The starting design is a 69-residue minibinder with three helices, two of which lie against the target, NSFL1 cofactor p47 from Symbiodinium (possibly a single domain of it). All structures and binding effects here are computed, not measured.

Target sequence: MVRFLYAGFPALFLAEVARCTDSVAFARAVDATKPKTKIQIRFHDGTRKAQEFNEDHTVGDLRAFCAQCVGGQAMTIMGGFPPKPIADDQLTLKDAGLLNAAVTVKPA

Starting binder: SLEEEMKMNALGFVAMIPDEEDFEESKEDIREIFEVMAKNNGVDAEELIEKVIEEMRGMVKEKMRRRNS

Predicted complex (target, then binder):
Amino acid sequence: MVRFLYAGFPALFLAEVARCTDSVAFARAVDATKPKTKIQIRFHDGTRKAQEFNEDHTVGDLRAFCAQCVGGQAMTIMGGFPPKPIADDQLTLKDAGLLNAAVTVKPA
Amino acid sequence: SLEEEMKMNALGFVAMIPDEEDFEESKEDIREIFEVMAKNNGVDAEELIEKVIEEMRGMVKEKMRRRNS
């Protein structure tokens, strides 16, 4: 059994790998058979991440992804043109006007 | 049309980009986003995408000039 079998192999490494499989496979995976969108997410520390979604993913899905990136810290997502706080998690990304766009994540 | 949609999205990006350095760092992300748009429309739009990216560069430069005027 791997748990014991390898006393010289770092148990922390194996446990870490098992726990760190991926939250990117998150609540609803991107469905390649549906229209897709990519959103540039701009964080307050100056980092940027382009993340793919489906057009019918929701603002709530986007918020959940961003929350993972900031470790669950309270945050505000600014989006649209002109940028405004997005608040209605039930809107699709299409209805929220966020398709193929940039959003900014900042501390609440 | 695809071109008009890309140009509208380009305006949104330019609104969020504070300077030319940020534009250059975002350019690959923006290219990928436009590639998704083209793929959704069933076309290879490499030339259109590069055209819109260069127009965005001009918009960022003009935005900077307006601040300084």

On the binder's first helix, Asn9 hydrogen-bonds to the backbone of target Leu99 and Asn100, while Phe13 and Met16 rest around target Ala102. On the second, Asp22, Glu25 and Glu32 form salt bridges with the target's Arg42, Arg48 and Lys38, and Ser26 and Asp29 hydrogen-bond to target Gln40. Binder Ile33, Val36 and Met37 cover the area around target Lys38 and Asn100.

Each variant makes replacements in the template, the best binder so far, and is compared with it. The starting design is the first template.

Q: How does a variant with lysine in place of Asn9 and tyrosine in place of Phe13 fare against the target?

A: It is predicted to fare far worse, with no reliable placement. Asn9's backbone hydrogen bonds and Phe13's packing on target Ala101 and Ala102 may both be disturbed, but their effects cannot be separated.

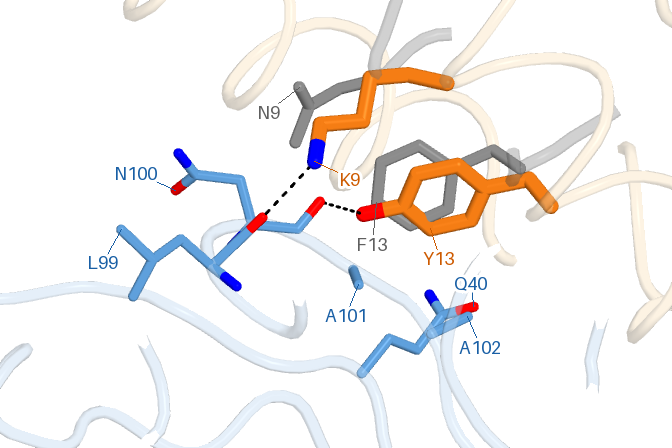
Tyr13 and Lys9 near target Asn100 and Ala102, with old side chains gray, new ones orange and target residues blue. Throughout, dashed lines are the polar contacts of just the one model drawn; the text goes by what most predictions agree on, which may be fewer bonds.

Q: Is serine in place of Asn40 better, worse or the same for binding?

A: About the same, by prediction, so the template stays. Asn40 hydrogen-bonds to the backbone of target Lys36, whereas the shorter serine only grazes Lys36 and Glu55. That bond seems dispensable.

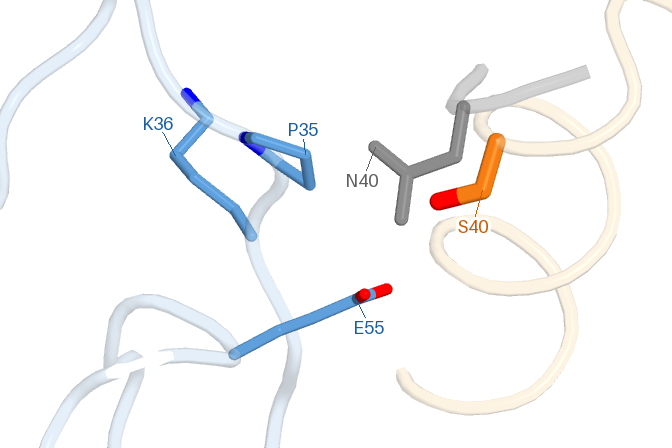
Serine in place of Asn40, beside target Pro35, Lys36 and Glu55.

Q: Would leucine in place of Phe13, tyrosine in place of Met16 and aspartate in place of Ile33 hurt how the binder sticks?

A: Yes, they are predicted to hurt badly, leaving no dependable pose. All three original residues pack against the target. Putting a charge where Ile33 covers target Lys38 and Asn100 could be costly, though no replacement is isolated.

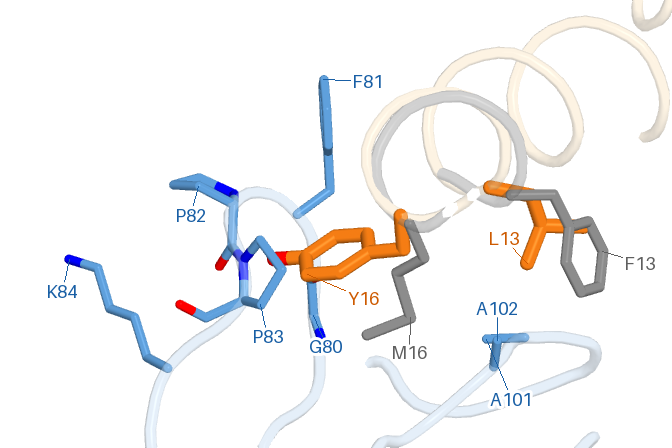
Tyr16 and Leu13, overlaid on the template's pose, near target Phe81, Pro83 and Ala102.

Q: Would isoleucine in place of Ala15, with glutamine in place of Ile33, count as affinity maturation?

A: No, predicted affinity erodes sharply and the pose becomes uncertain. Ala15 only brushes target Phe81, while Ile33 packs on target Lys38 and Asn100. Added bulk at the first site or polarity at the second could be responsible.

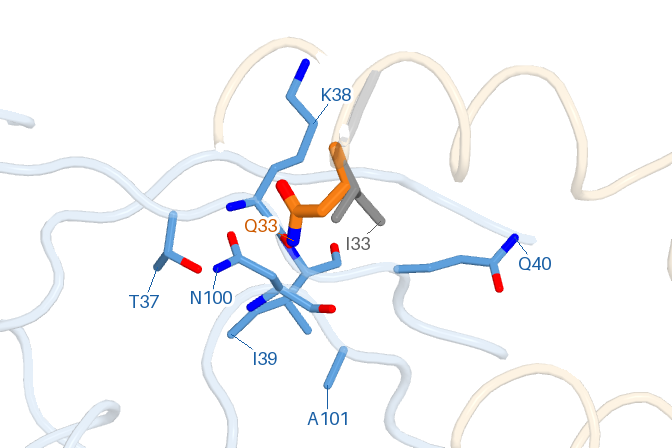
Glutamine in place of Ile33, overlaid on the template's pose, near target Lys38 and Asn100.

Q: Do valine in place of Phe13, leucine in place of Met16 and valine in place of Ile33 strengthen or weaken the complex?

A: They weaken the modelled complex greatly, and no convincing pose emerges. All three positions stay hydrophobic, which suggests that their packing around target Ala102 and Asn100 also depends on size and shape.

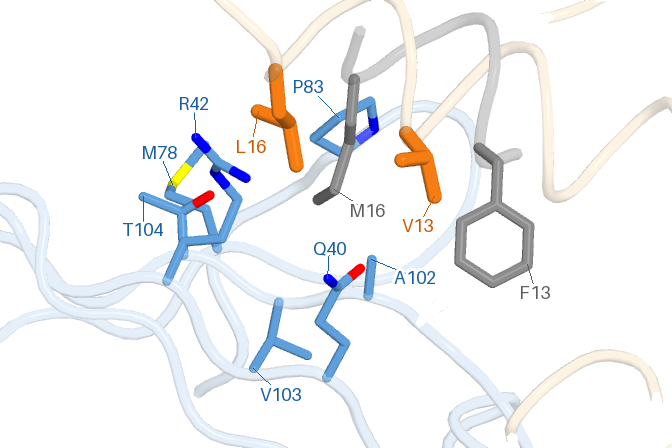
Leu16 and Val13 near target Arg42, Pro83 and Ala102.

Q: How does arginine in place of Lys61 compare with the template?

A: It is predicted to fare about equally and is not kept. Neither side chain makes lasting contact with the target from this spot on the third helix.

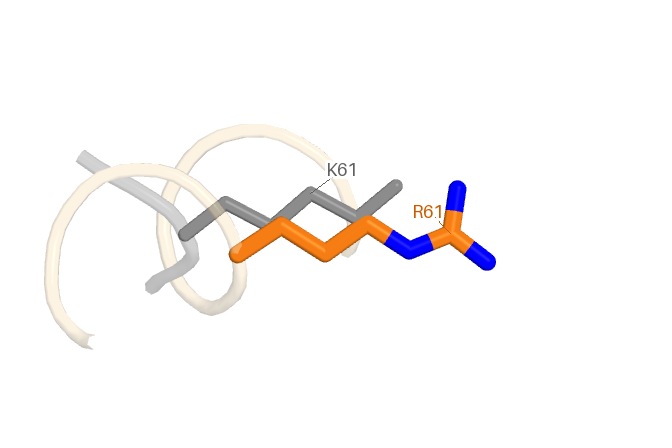
Arginine in place of Lys61, with no target residue close enough to draw.

Q: Is binding better, worse or the same with tryptophan in place of Gly12, tyrosine in place of Asp22 and histidine in place of Val36?

A: Far worse in the prediction, with no trustworthy pose. The variant adds a large ring near target Phe81, removes the charge that pairs with target Arg42 and Arg48, and alters the packing on target Thr37 and Lys38. Any of these could contribute.

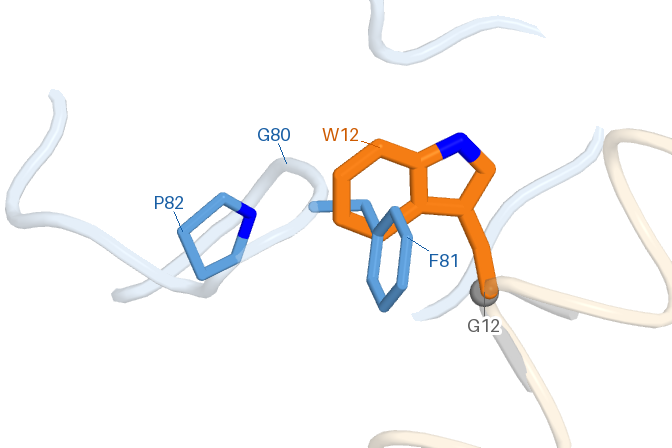
Tryptophan in place of Gly12, overlaid on the template's pose, near target Gly80, Phe81 and Pro82.

Q: Would threonine in place of Asp29, asparagine in place of Val36 and aspartate in place of Asn40 harm binding?

A: Yes, severe harm is predicted, and the binder finds no clear placement. Since serine is tolerated at 40, losing that hydrogen bond is an unlikely explanation by itself. The new charge there, a polar residue against target Thr37 and Lys38, or the change facing target Gln40 may matter more.

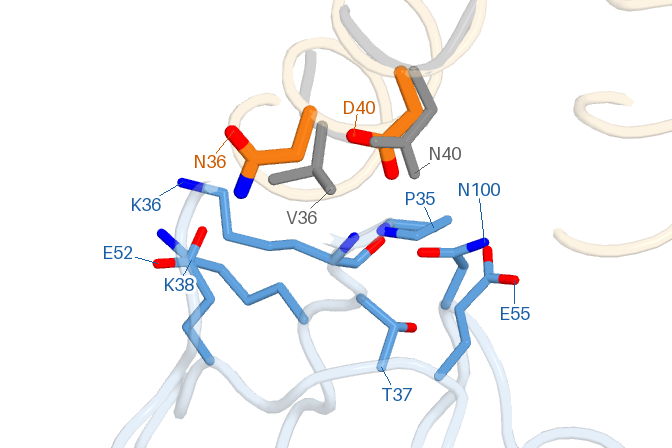
Asn36 and Asp40, overlaid on the template's pose, near target Lys36, Thr37 and Lys38.

Q: Is glutamate in place of Asp22 an affinity-maturing change?

A: No, computed affinity drops steeply. Glutamate keeps the salt bridges to target Arg42 and Arg48 and adds packing on Arg42, so the contacts do not explain the loss. Perhaps the shorter aspartate fits these arginines with less strain.

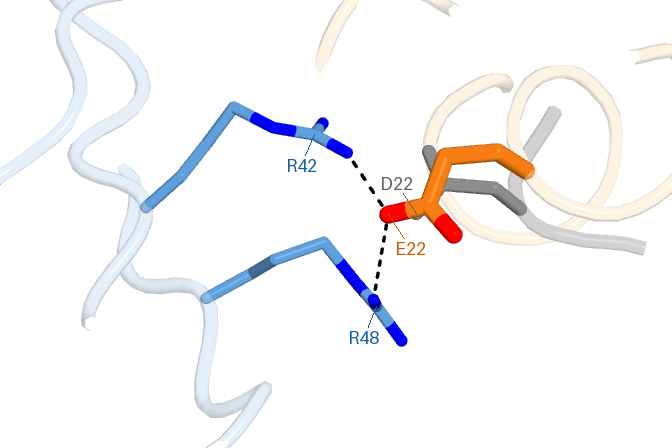
Glutamate in place of Asp22, with target Arg42 and Arg48.

Q: Do lysine in place of Ala15, asparagine in place of Asp22 and arginine in place of Glu25 tighten or loosen the complex?

A: They are predicted to loosen it greatly, leaving the pose unresolved. Both acids facing the target's Arg42 and Arg48 disappear and positive charge arrives, so repulsion is a plausible cause.

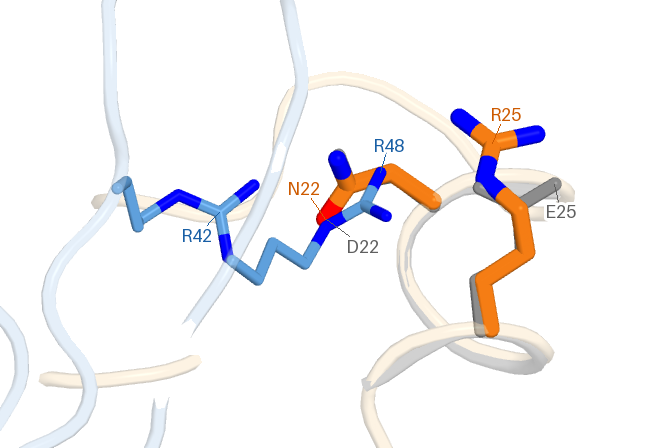
Asn22 and Arg25, overlaid on the template's pose, near target Arg42 and Arg48.

Q: How does the binder fare with histidine in place of Phe13, aspartate in place of Glu25 and glutamate in place of Lys39?

A: It is predicted to fare better, and this variant becomes the template. His13 keeps the packing on target Ala101 and Ala102, and its polar ring suits the backbone of target Asn100, where it gains a hydrogen bond. Asp25 retains the salt bridge to target Arg48, though not the packing, and Glu39 brings an opposite charge just within reach of target Lys36. Binder Asn9 loses its bond to target Leu99. The credit belongs to the three replacements jointly.

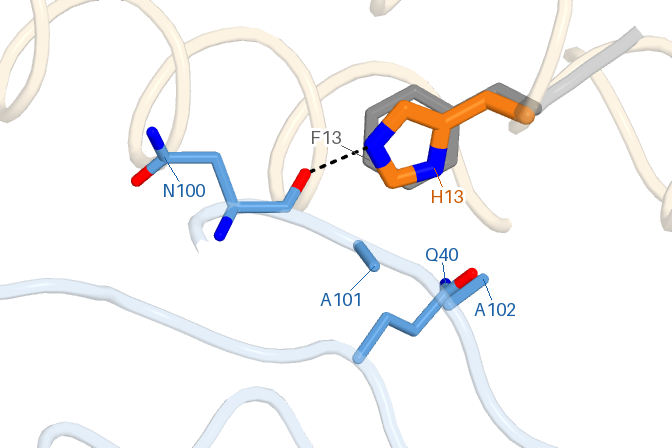
Histidine in place of Phe13, with target Gln40, Asn100, Ala101 and Ala102.

Q: Is tyrosine in place of His13 better, worse or the same?

A: Far worse for predicted binding. Tyrosine keeps histidine's contacts, adds packing on target Gln40 and hydrogen-bonds to the backbone of target Ala101. These contacts do not account for the result, although the longer side chain may be harder to accommodate.

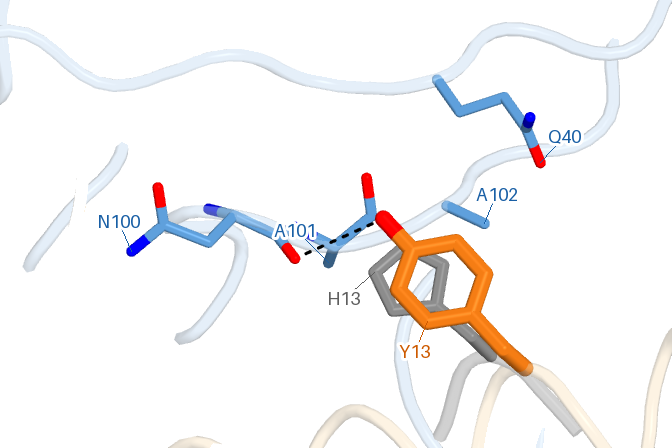
Tyrosine in place of His13, with target Gln40, Asn100, Ala101 and Ala102.

Q: Would isoleucine in place of Asp29 hurt the binder's hold?

A: No, it is predicted to help, and it joins the template. The hydrogen bond to target Gln40 goes, but packing spreads from Gln40 and Ala50 to target Arg48 and Lys49. Long polar side chains have hydrocarbon stems, and this strand surface apparently suits a hydrophobic cover better than an acid.

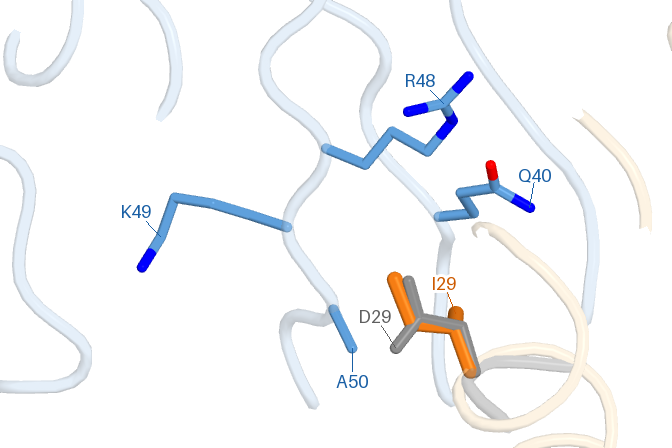
Isoleucine in place of Asp29, with target Gln40, Arg48, Lys49 and Ala50.

Q: Would arginine in place of Asn68 mature affinity?

A: No, predicted affinity stays about flat and the template is unchanged. At this end of the third helix, neither residue steadily touches the target.

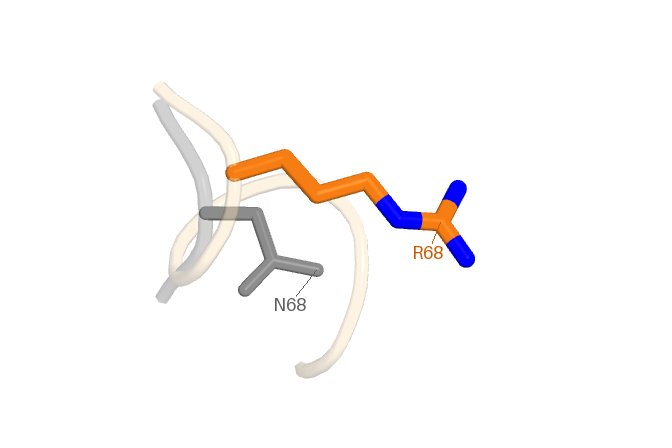
Arginine in place of Asn68, with no target residue near enough to show.

Q: Does tryptophan in place of Gly12, on its own, strengthen or weaken the complex?

A: It weakens the modelled complex. Where glycine only skims target Phe81, tryptophan packs on Gly80 and Phe81. Meanwhile binder Met16 trades contact with target Ala102 for Pro83, hinting that the bulky ring shifts the first helix.

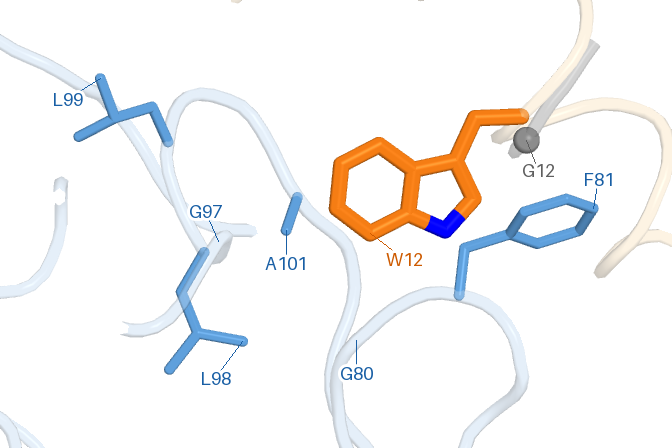
Tryptophan in place of Gly12, near target Gly80, Phe81 and Leu99.

Q: How does a variant fare with lysine in place of each of Glu4, Leu11 and Arg31?

A: Far worse, by prediction, with no settled pose. None of the original residues holds a steady contact with the target, so contacts offer no explanation. Extra positive charge against a basic surface, or a less stable binder fold, might be at work.

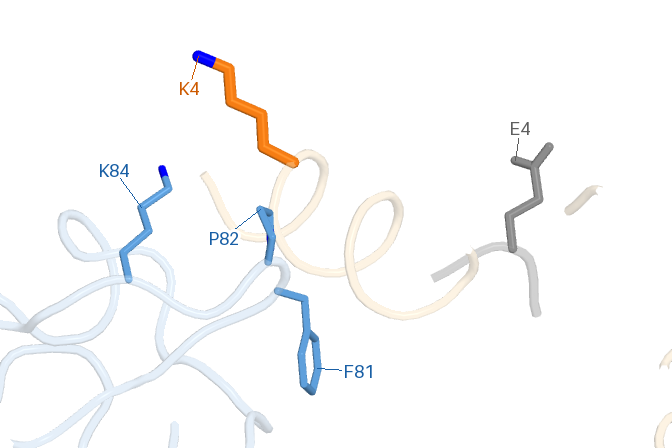
Lysine in place of Glu4, overlaid on the template's pose, near target Phe81, Pro82 and Lys84.

Q: Is binding better, worse or the same with valine in place of Glu32 and tyrosine in place of Met37?

A: Predicted binding is far worse. Val32 still packs on target Lys38 but cannot form the salt bridge, while Tyr37 rests on target Asn100 as methionine does. Binder Ser26 also loses its hydrogen bond to target Gln40. The missing charge pair is a likely factor, though it is not tested alone.

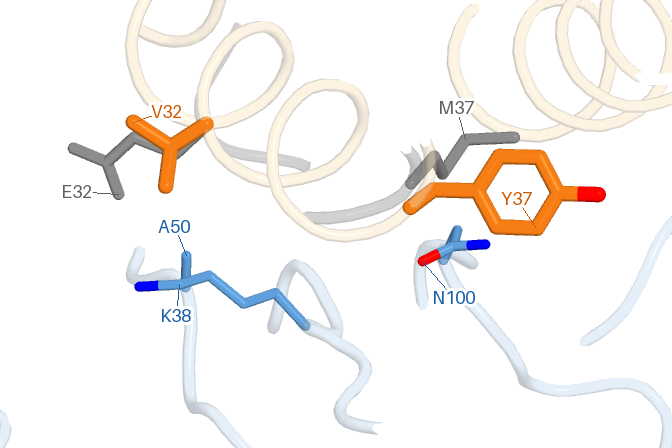
Val32 and Tyr37 with target Lys38, Ala50 and Asn100.

Q: Would tyrosine in place of Met16 and histidine in place of Ile30 hurt binding?

A: No, they are expected to help, and both enter the template. In the outgoing template, Met16 packs only on target Ala102. Tyr16 also reaches target Arg42, Phe81 and Pro83, hydrogen-bonds to the backbone of Gly80 and Ala102, and uses its own backbone to bond with Arg42. A ring with a polar tip seems well matched to this mixed surface.

His30 only lightly touches target Gln40 and Arg42, and binder Ser26 loses its hydrogen bonds to the target. The contacts point to Tyr16, but it is not isolated. Its earlier showing alongside Leu13 and Asp33 suggests that context matters.

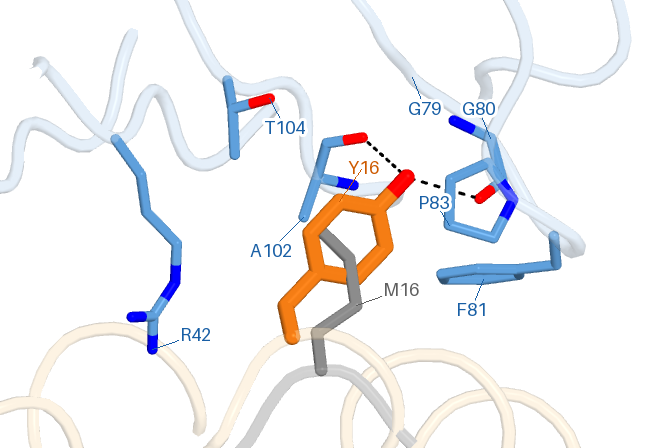
Tyrosine in place of Met16, with target Arg42, Gly80, Phe81, Pro83 and Ala102.

Q: Would tyrosine in place of His30 and asparagine in place of Glu32 be affinity-maturing?

A: No, predicted affinity falls sharply, with no credible pose. Once again the acid paired with target Lys38 is gone, although a larger ring near target Gln40 and Arg42 may also interfere.

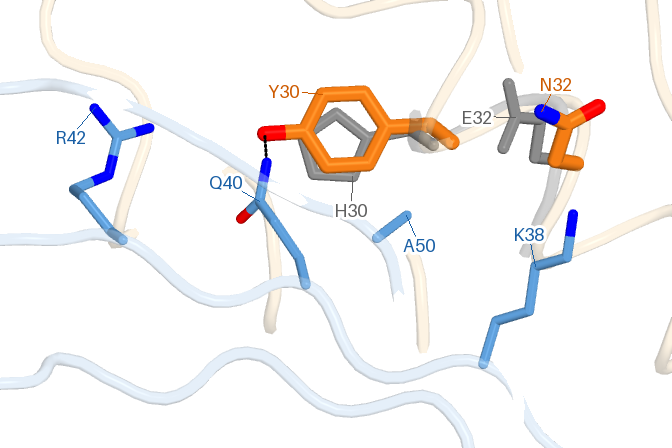
Asn32 and Tyr30 near target Lys38, Gln40, Arg42 and Ala50.

The best design overall carries His13, Tyr16, Asp25, Ile29, His30 and Glu39. It is predicted to bind far better than the starting design, with a confidently modelled interface.

Final binder: SLEEEMKMNALGHVAYIPDEEDFEDSKEIHREIFEVMAENNGVDAEELIEKVIEEMRGMVKEKMRRRNS

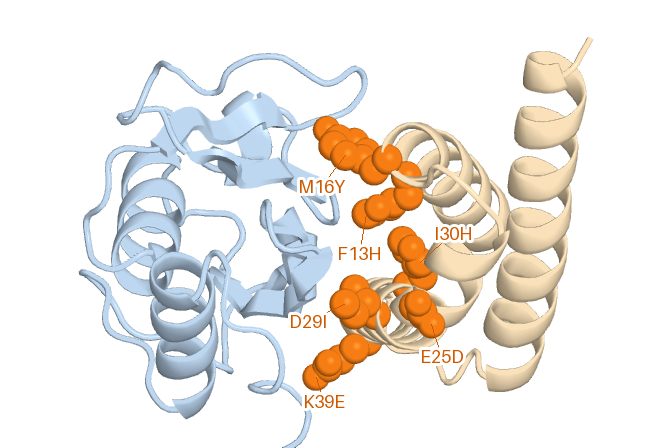
The final complex, with the target pale blue, the binder pale orange and side chains that differ from the start as orange spheres.

On the first helix, the predictions favor side chains that combine packing with hydrogen bonds to the target's backbone: histidine at 13 against target Asn100 to Ala102, and tyrosine at 16 among target Arg42, Gly80, Phe81 and Pro83. Binder Asn9 adds a bond to target Asn100.

On the second helix, they favor hydrophobic cover flanked by acids. Isoleucine at 29, the only gain traced to a single replacement, lies over target Gln40 and Arg48 to Ala50. Binder Ile33, Val36 and Met37 continue the cover around target Lys38 and Asn100, though none is varied alone. Binder Asp22 pairs with target Arg42 and Arg48, Glu32 with Lys38 and, in the final model, Glu39 with Lys36.

The predictions disfavor tryptophan at 12, tyrosine at 13 and glutamate at 22, even though each adds contacts. Variants that remove the acid at 22 or 32, replace Ile33 or add several lysines also fare poorly, always with several replacements at once. The replacements tried on the third helix make little predicted difference.